Engineer: The site mixes greasy side chains with acids and bases, so a binder has to cover nonpolar surface without leaving buried charges unpaired. The target is a YopX protein domain-containing protein from Flavobacterium, and the binder is a 123-residue nanobody.

Target sequence: MTRKIEITVYNHTEHIMYVKKKGLTYGQWLVEPFSIGSGDSRQFSAEKEIGDRQGTEGFVLYECEKRSFAIMFEKPYGKGDSFIKVTDIEGLLIEVNEIIKYTEVTSGSVELVEVLQEQEA

Starting nanobody: QVQLVESGGGLAKPGGSLRLSCVATGTIYQVLVAGWYRQAPGKDRELVAEIIVGRFTNYADSVKGRFTISRDDAKNAVYLQMSDLKSEDTAVYYCNIFGYVYRGGRPRDGDYWGQGTRVTVSS

The predicted pose of the binder on its target:
């Protein structure tokens, strides 16, 4: 039985989002994360390795306009809840939406809405 | 300014243990990745261990099961517990922290490196 995470990442900014770092504790990439142009979206996905009883777990670290955020995710093979989480970062407006959980697949979206303008203190 | 201060290096015998510490001076708003790298004479710097967003750890195969990375966010500190040391572990160990800092009232990414602490394992 498969255990898959699918995450669609939307770039609503006028800047390019770059993949700075990625990794999987468990599983294998089905669709690797890649840079996302202004106004575009891309999906990445990871799945359980055949014969593995761990499921999938990992992260993707994006950079946009010299600010970085991480998407963390887990889809267990056994008991346990899956999740999609994003780091809490000042200066970026990020929304996590539409998390849908099925036994074999969890999917959701992460939307980079805005890079907030810096203000002097 | 953020500066990283490593400590805990020194001379050890094979099979021994050392605990490396890395403490950031100044305020880091959010640590995204923290880790330890090492560089033996004449070799490239290599990743030893990293901890990502407080949960995900990654280790070089050569140290897996012998070294443990941990962090204490309240102290802005990163630790490397090294056990069952081998001569191959002899190197200068560097702390690395990547995260957000405030600088002039602005949140900015920062990639910070310590100056290194020497570990020597002699037979």

Analyst: All the structures and binding effects here are computed predictions, not laboratory measurements. Numbering runs sequentially along each chain, with no antibody scheme.

Engineer: How would V53L, in CDR2, change the nanobody's engagement with the target?

Analyst: It greatly strengthens predicted engagement and becomes the working design. The starting nanobody has no reliable placement, whereas Leu53 rests against the target's Phe59, Ala70 and Met72. Leucine is a carbon longer than valine, which plausibly helps it reach this hydrophobic patch.

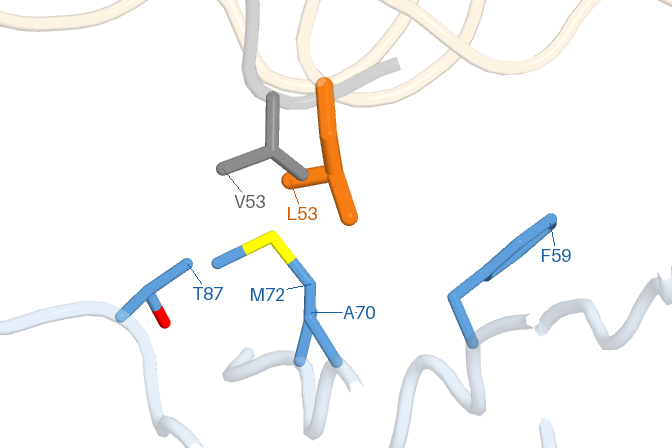
V53L near target Phe59, Ala70 and Met72, with the old side chain gray, the new one orange and target residues blue. In every panel, a dashed line is a polar contact in that particular model; the description keeps to bonds found in a majority of the models.

Engineer: Is a variant with R55K in CDR2 and F98H, P107R and D109E in CDR3 worth synthesizing for tighter binding?

Analyst: Probably not; predicted binding looks unchanged, so the working design stays. Lys55 keeps arginine's salt bridge to target Glu57, and Glu109 keeps aspartate's hydrogen bonds to target Ser68. Arg107 adds a backbone hydrogen bond to target Glu90, but His98 only grazes the target's Lys20 and Ser68, where phenylalanine packs. Gains and losses may cancel.

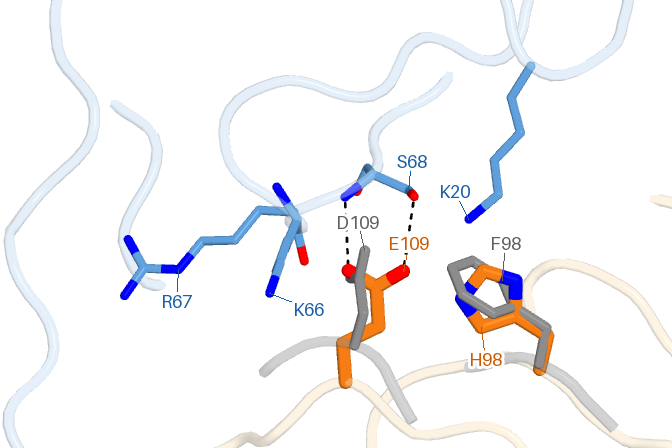
D109E and F98H beside target Lys20, Lys66, Arg67 and Ser68.

Engineer: Would swapping the working design for the Q30E, L53V, T57L and F98D variant improve our hit?

Analyst: No, it is predicted to be a lateral change and is not kept. Val53 touches only Met72 of the target's hydrophobic patch, but Asp98 trades packing for a salt bridge to target Lys20, and Glu30 in CDR1 settles against target Ile89. Position 57 makes no lasting contact either way. Valine at 53 is thus tolerated in this company, perhaps because the new contacts compensate.

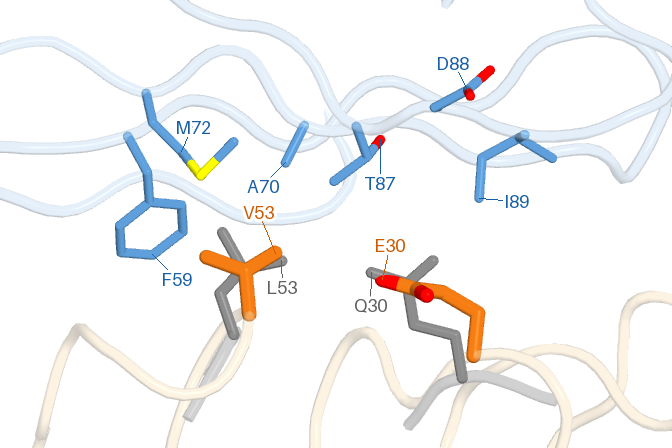
L53V and Q30E with target Phe59, Ala70, Met72 and Ile89.

Engineer: Is it true that R55H would leave binding unaffected?

Analyst: No, predicted binding drops, so Arg55 stays. Its salt bridge to target Glu57 disappears, and histidine finds no stable partner, probably because it is shorter and mostly uncharged at neutral pH. Binder Asp109 also loses a hydrogen bond to target Ser68.

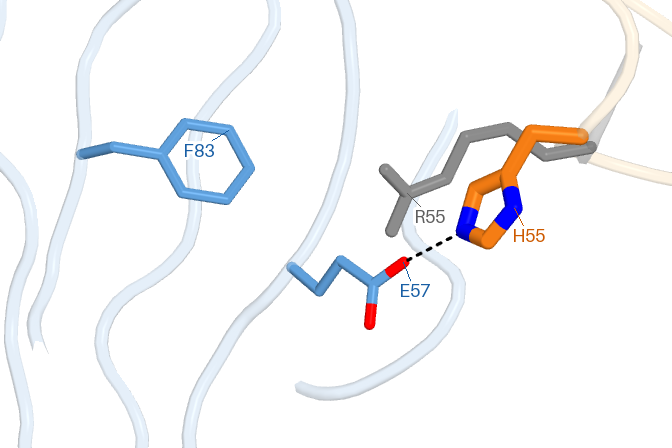
R55H near target Glu57 and Phe83.

Engineer: With L53E, F56K, G105R and D109R, would the nanobody hold on more firmly?

Analyst: No, far less firmly by prediction, and the variant is dropped. It has no dependable placement, so only the old contacts offer clues. Leu53 covers the hydrophobic patch and Phe56 lies along target Glu57, Gly58 and Phe59, where burying new charges could be costly. The arginines also replace a glycine skimming target Glu90 and an aspartate bonded to target Ser68, so no single cause is isolated.

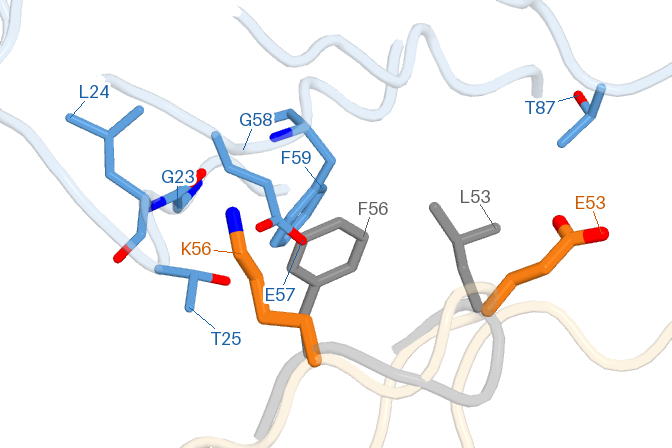
F56K and L53E laid onto the earlier design's pose, near target Glu57, Gly58 and Phe59.

Engineer: Evaluate I52L, L53R, G104V and D109I: better binder, worse or equivalent?

Analyst: A much worse predicted binder, also discarded, with no convincing docked position. In the working design, Ile52 and Leu53 both meet target Phe59, while Gly104 has no regular partner. Arginine would bring charge to that nonpolar surface, and isoleucine cannot make Asp109's side-chain hydrogen bonds. Either could contribute.

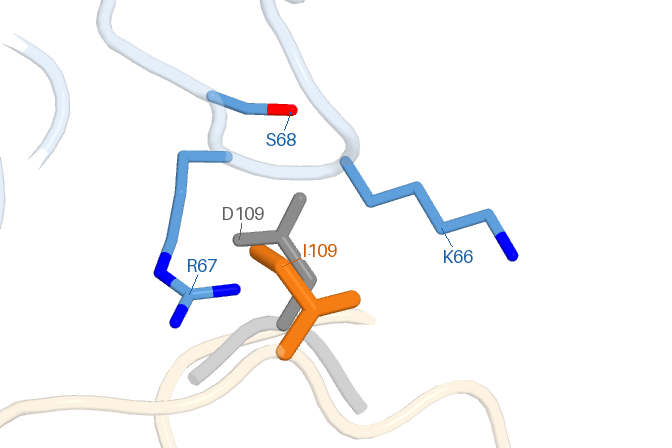
D109I laid onto the earlier design's pose, beside target Lys66, Arg67 and Ser68.

Engineer: What would V33E, R55K, F98H and R106L do to engagement?

Analyst: They strengthen it in the prediction, and all four join the working design. In CDR1, Val33 simply leans on target Lys21, whereas Glu33 forms salt bridges with the target's Lys20 and Lys21 and also touches its Leu61. His98 hydrogen-bonds to that same Lys20, and Lys55 keeps the pairing with target Glu57. In CDR3, Leu106 packs against target Leu116, which arginine only brushes. An acid facing two lysines and a leucine facing a leucine both make chemical sense, but the credit belongs to the set.

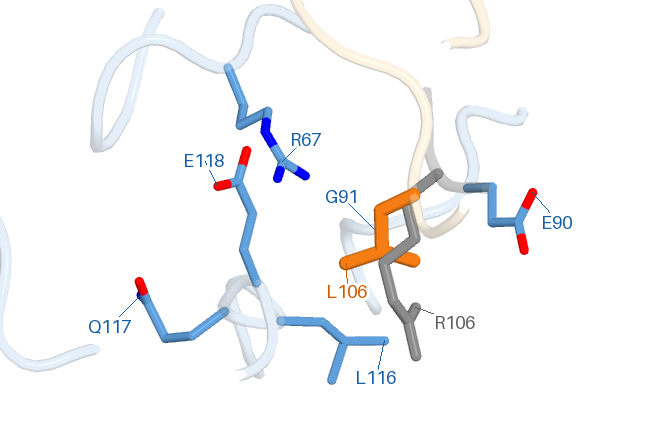
R106L among target Glu90, Leu116, Gln117 and Glu118.

Engineer: If I want tighter binding, is the E50D, L53P, Y100F and R108G variant worth making?

Analyst: No, it is expected to bind far worse and is set aside. No trustworthy pose emerges, and each mutation threatens something. Shortening Glu50 may strain its salt bridge to target Lys21, and proline constrains the backbone while removing Leu53's reach. Phenylalanine lacks Tyr100's hydroxyl, the likely donor to the backbone of target Ser68, and glycine cannot replace Arg108's bridge to target Glu118.

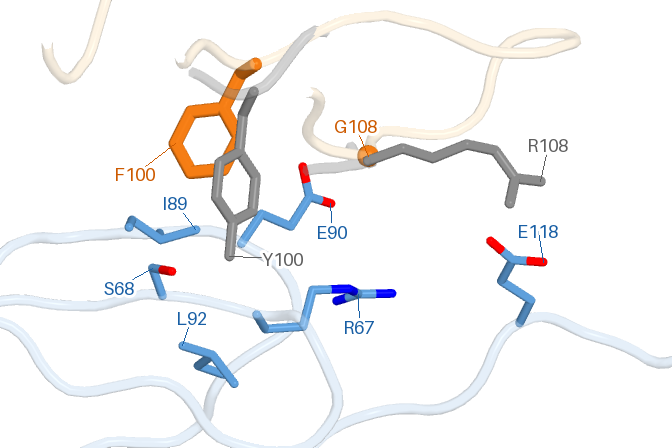
Y100F and R108G laid onto the earlier design's pose, near target Ser68, Ile89 and Glu118.

Engineer: Would moving to E33Y, L106Y, R108H and D109N be an improvement?

Analyst: No, it is a sideways step in predicted binding, and the working design stands. Tyr33 gives up the salt bridges but lies against target Lys20, Lys21 and Leu61, while binder His98 loses its hydrogen bond. His108 holds target Glu118 by a hydrogen bond in place of a salt bridge. Possibly offsetting this, Tyr106 bonds to the backbone of target Gln117, and Asn109 turns a like-charge encounter with target Glu63 into a hydrogen bond.

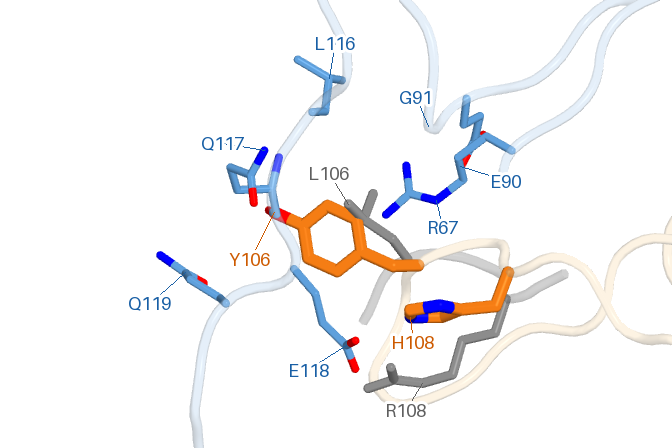
L106Y and R108H with target Leu116, Gln117 and Glu118.

Engineer: Would binding be unaffected by I52M, K55T, Y100I and L106V?

Analyst: No, computed binding falls sharply, and none is carried forward. The variant cannot be placed with confidence. Threonine lacks Lys55's charge for target Glu57, isoleucine lacks Tyr100's ring and hydroxyl, valine may fall short of target Leu116, and methionine reshapes the contact with target Phe59. Their shares of the loss are unknown.

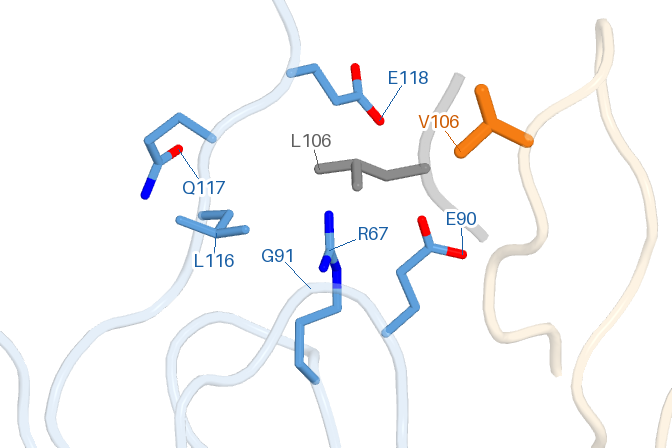
L106V laid onto the earlier design's pose, near target Glu90, Leu116 and Glu118.

Engineer: Would Y100R alone give a firmer hold?

Analyst: No, the modelled hold is less firm, so Tyr100 remains. Arginine keeps a hydrogen bond to the target backbone at Ser68 and adds others at Asp88 and Glu90. However, tyrosine's packing against target Ile89 goes, as does binder Leu106's against target Leu116. Added hydrogen bonds must compete with water, and here they apparently do not repay the lost nonpolar contact.

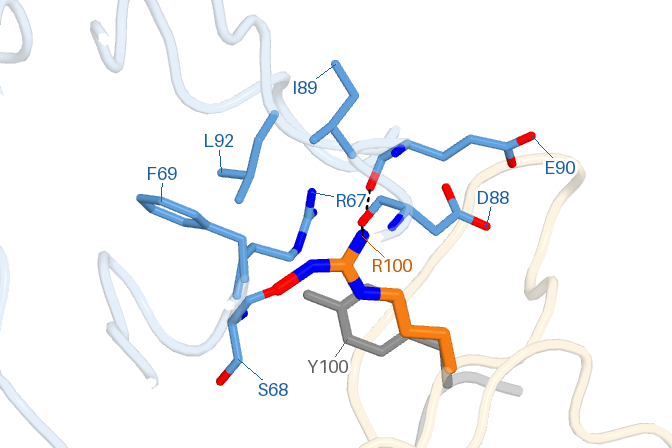
Y100R beside target Ser68, Asp88, Ile89 and Glu90.

Engineer: How do K55F, F56I, R108K and D109N rate: better, worse or equivalent?

Analyst: Far worse in predicted binding, with no credible pose, so they are left out. Phe55 cannot form the salt bridge to target Glu57, and Ile56 removes a ring that spans the target's Glu57, Gly58, Phe59 and Met72. The CDR3 mutations, near target Glu118 and Glu63, look chemically milder but cannot be cleared.

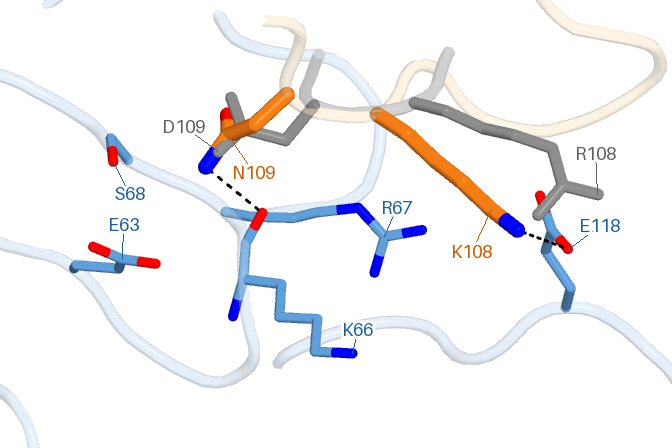
D109N and R108K near target Glu63, Arg67, Ser68 and Glu118.

Engineer: How would L32V, in CDR1, alter engagement?

Analyst: It weakens predicted engagement severely, and Leu32 is retained. Leucine rests on target Ser68, while with valine the nanobody has no well-defined placement. Valine is shorter and branches closer to the backbone, so it may miss the surface or disturb the loop. That contact alone hardly explains so large a loss.

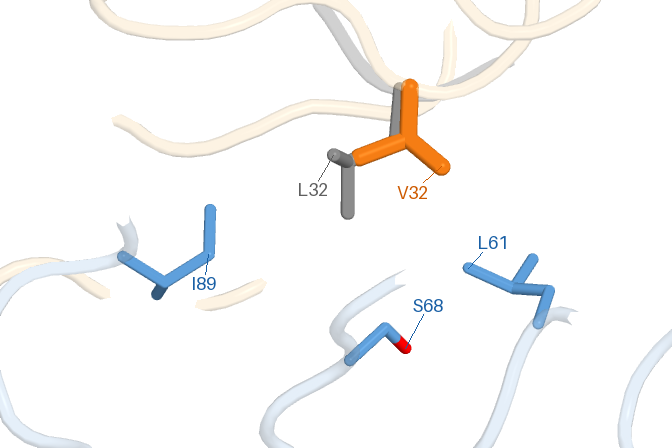
L32V with target Leu61, Ser68 and Ile89.

Engineer: Does E33Q merit synthesis as a route to tighter binding?

Analyst: No, it is predicted to bind worse, so Glu33 stays. Glutamine is nearly the same size but neutral. It loses the salt bridges to target Lys20 and Lys21 and the contact with target Leu61, and barely reaches Lys21. Charge seems to hold this side chain in place, though the earlier Tyr33 variant suggests broad packing may substitute when other mutations accompany it.

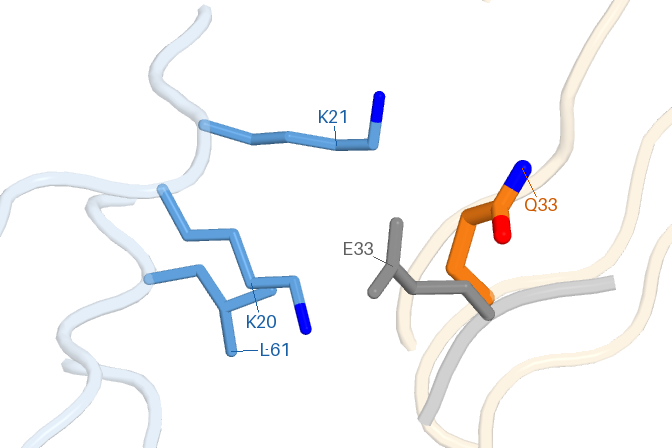
E33Q facing target Lys20, Lys21 and Leu61.

Engineer: Would replacing the working design with the Q30L variant improve our hit?

Analyst: Yes, it is a predicted improvement and becomes the working design. Gln30 only skims target Thr87, Asp88 and Ile89, whereas Leu30 nestles against Thr87 and Ile89. The threonine's methyl group and the isoleucine's hydrocarbon side chain probably suit leucine better than a polar amide.

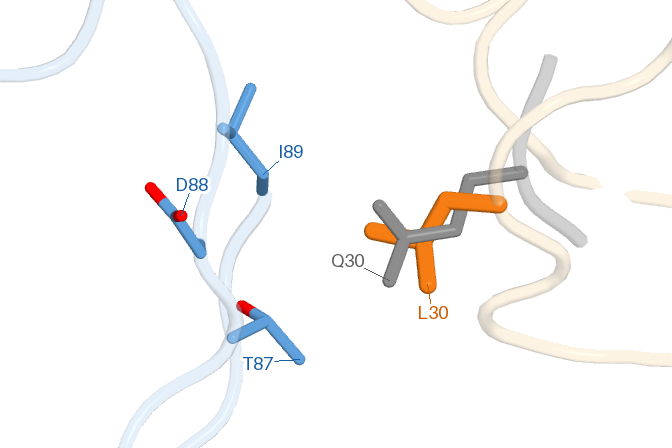
Q30L beside target Thr87, Asp88 and Ile89.

Engineer: Is it true that Y29N, next door, would make no difference to binding?

Analyst: No, predicted binding drops steeply, and Tyr29 is kept. Neither residue has a persistent target contact, so direct contacts do not explain it. Elsewhere, binder His98 loses packing against target Lys20, and binder Leu106 loses its contact with target Glu90 and its backbone hydrogen bond to target Glu118, although binder Tyr102 now meets Glu90. Tyr29 may support the shape of the binding loops.

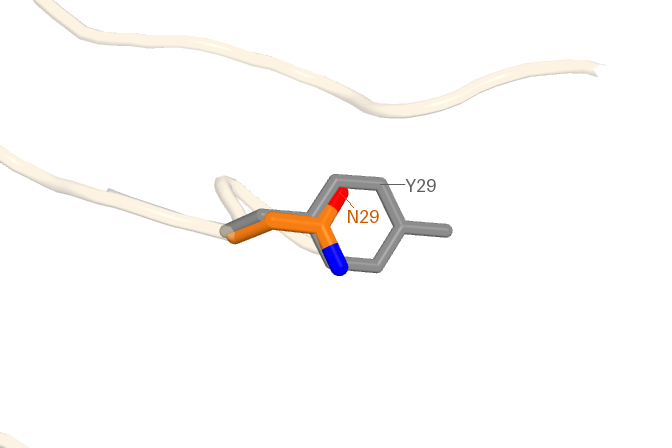
Y29N, with no target residue close enough to be drawn.

Engineer: With K55R, would the nanobody grip more firmly?

Analyst: No, about as firmly as before in the prediction, so Lys55 stays. Both form the salt bridge to target Glu57, which suggests that a long, positively charged side chain is what matters.

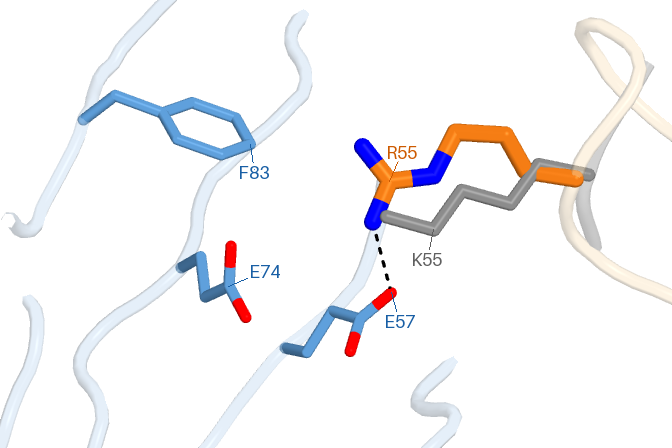
K55R near target Glu57, Glu74 and Phe83.

Engineer: Evaluate L30R, L32I, Y100S and L106I: better, worse or equivalent?

Analyst: A worse predicted binder, and not adopted. Arg30 leaves target Thr87 and Ile89 for a salt bridge with Asp88, and Ile32 shifts from target Ser68 and Thr87 to Leu61. Ser100 keeps none of tyrosine's contacts, while Ile106 retains target Leu116 but loses the backbone bond to Glu118. Binder Tyr29 and Tyr102 gain hydrogen bonds to target Glu90, yet lost packing may again outweigh polar gains.

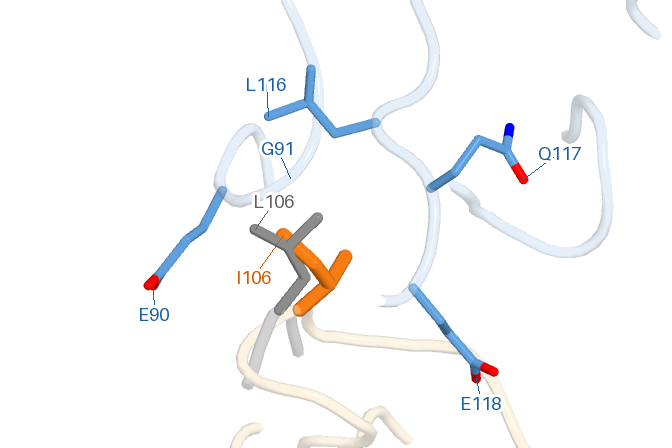
L106I among target Glu90, Leu116, Gln117 and Glu118.

Engineer: Which design comes out best overall?

Analyst: The one carrying Q30L, V33E, V53L, R55K, F98H and R106L. It is predicted to bind far better than the start, although confidence in its interface is only moderate.

Final sequence: QVQLVESGGGLAKPGGSLRLSCVATGTIYLVLEAGWYRQAPGKDRELVAEIILGKFTNYADSVKGRFTISRDDAKNAVYLQMSDLKSEDTAVYYCNIHGYVYRGGLPRDGDYWGQGTRVTVSS

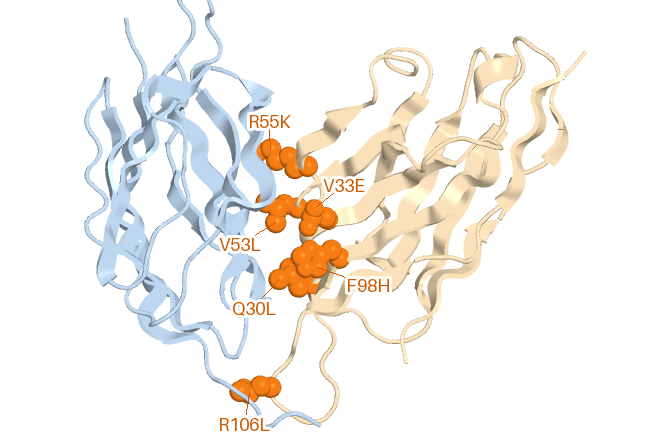
The whole final complex, with the target pale blue, the binder pale orange and side chains that differ from the start as orange spheres.

Engineer: So what does this target want from a binder?

Analyst: The predictions favor nonpolar coverage flanked by matched charges. In CDR2, Ile52, Leu53 and Phe56 gather around target Phe59. In CDR1, Leu30 and Leu32 cover the target's Thr87, Ile89 and Ser68. In CDR3, Tyr100 combines packing on target Ile89 with a hydrogen bond to the target backbone, and Leu106 meets target Leu116.

Around these, they favor acids at binder positions 33 and 50 facing the target's Lys20 and Lys21 pair, and lysine or arginine at 55 facing its Glu57. Binder His98, Pro107 and Asp109 add hydrogen bonds, though those positions tolerate alternatives in combination.

They disfavor histidine at 55, glutamine at 33, valine at 32 and arginine at 100. Charge or proline at 53 also looks risky, though it appears only alongside other mutations. They also favor keeping Tyr29, which seems to matter even without a steady contact of its own.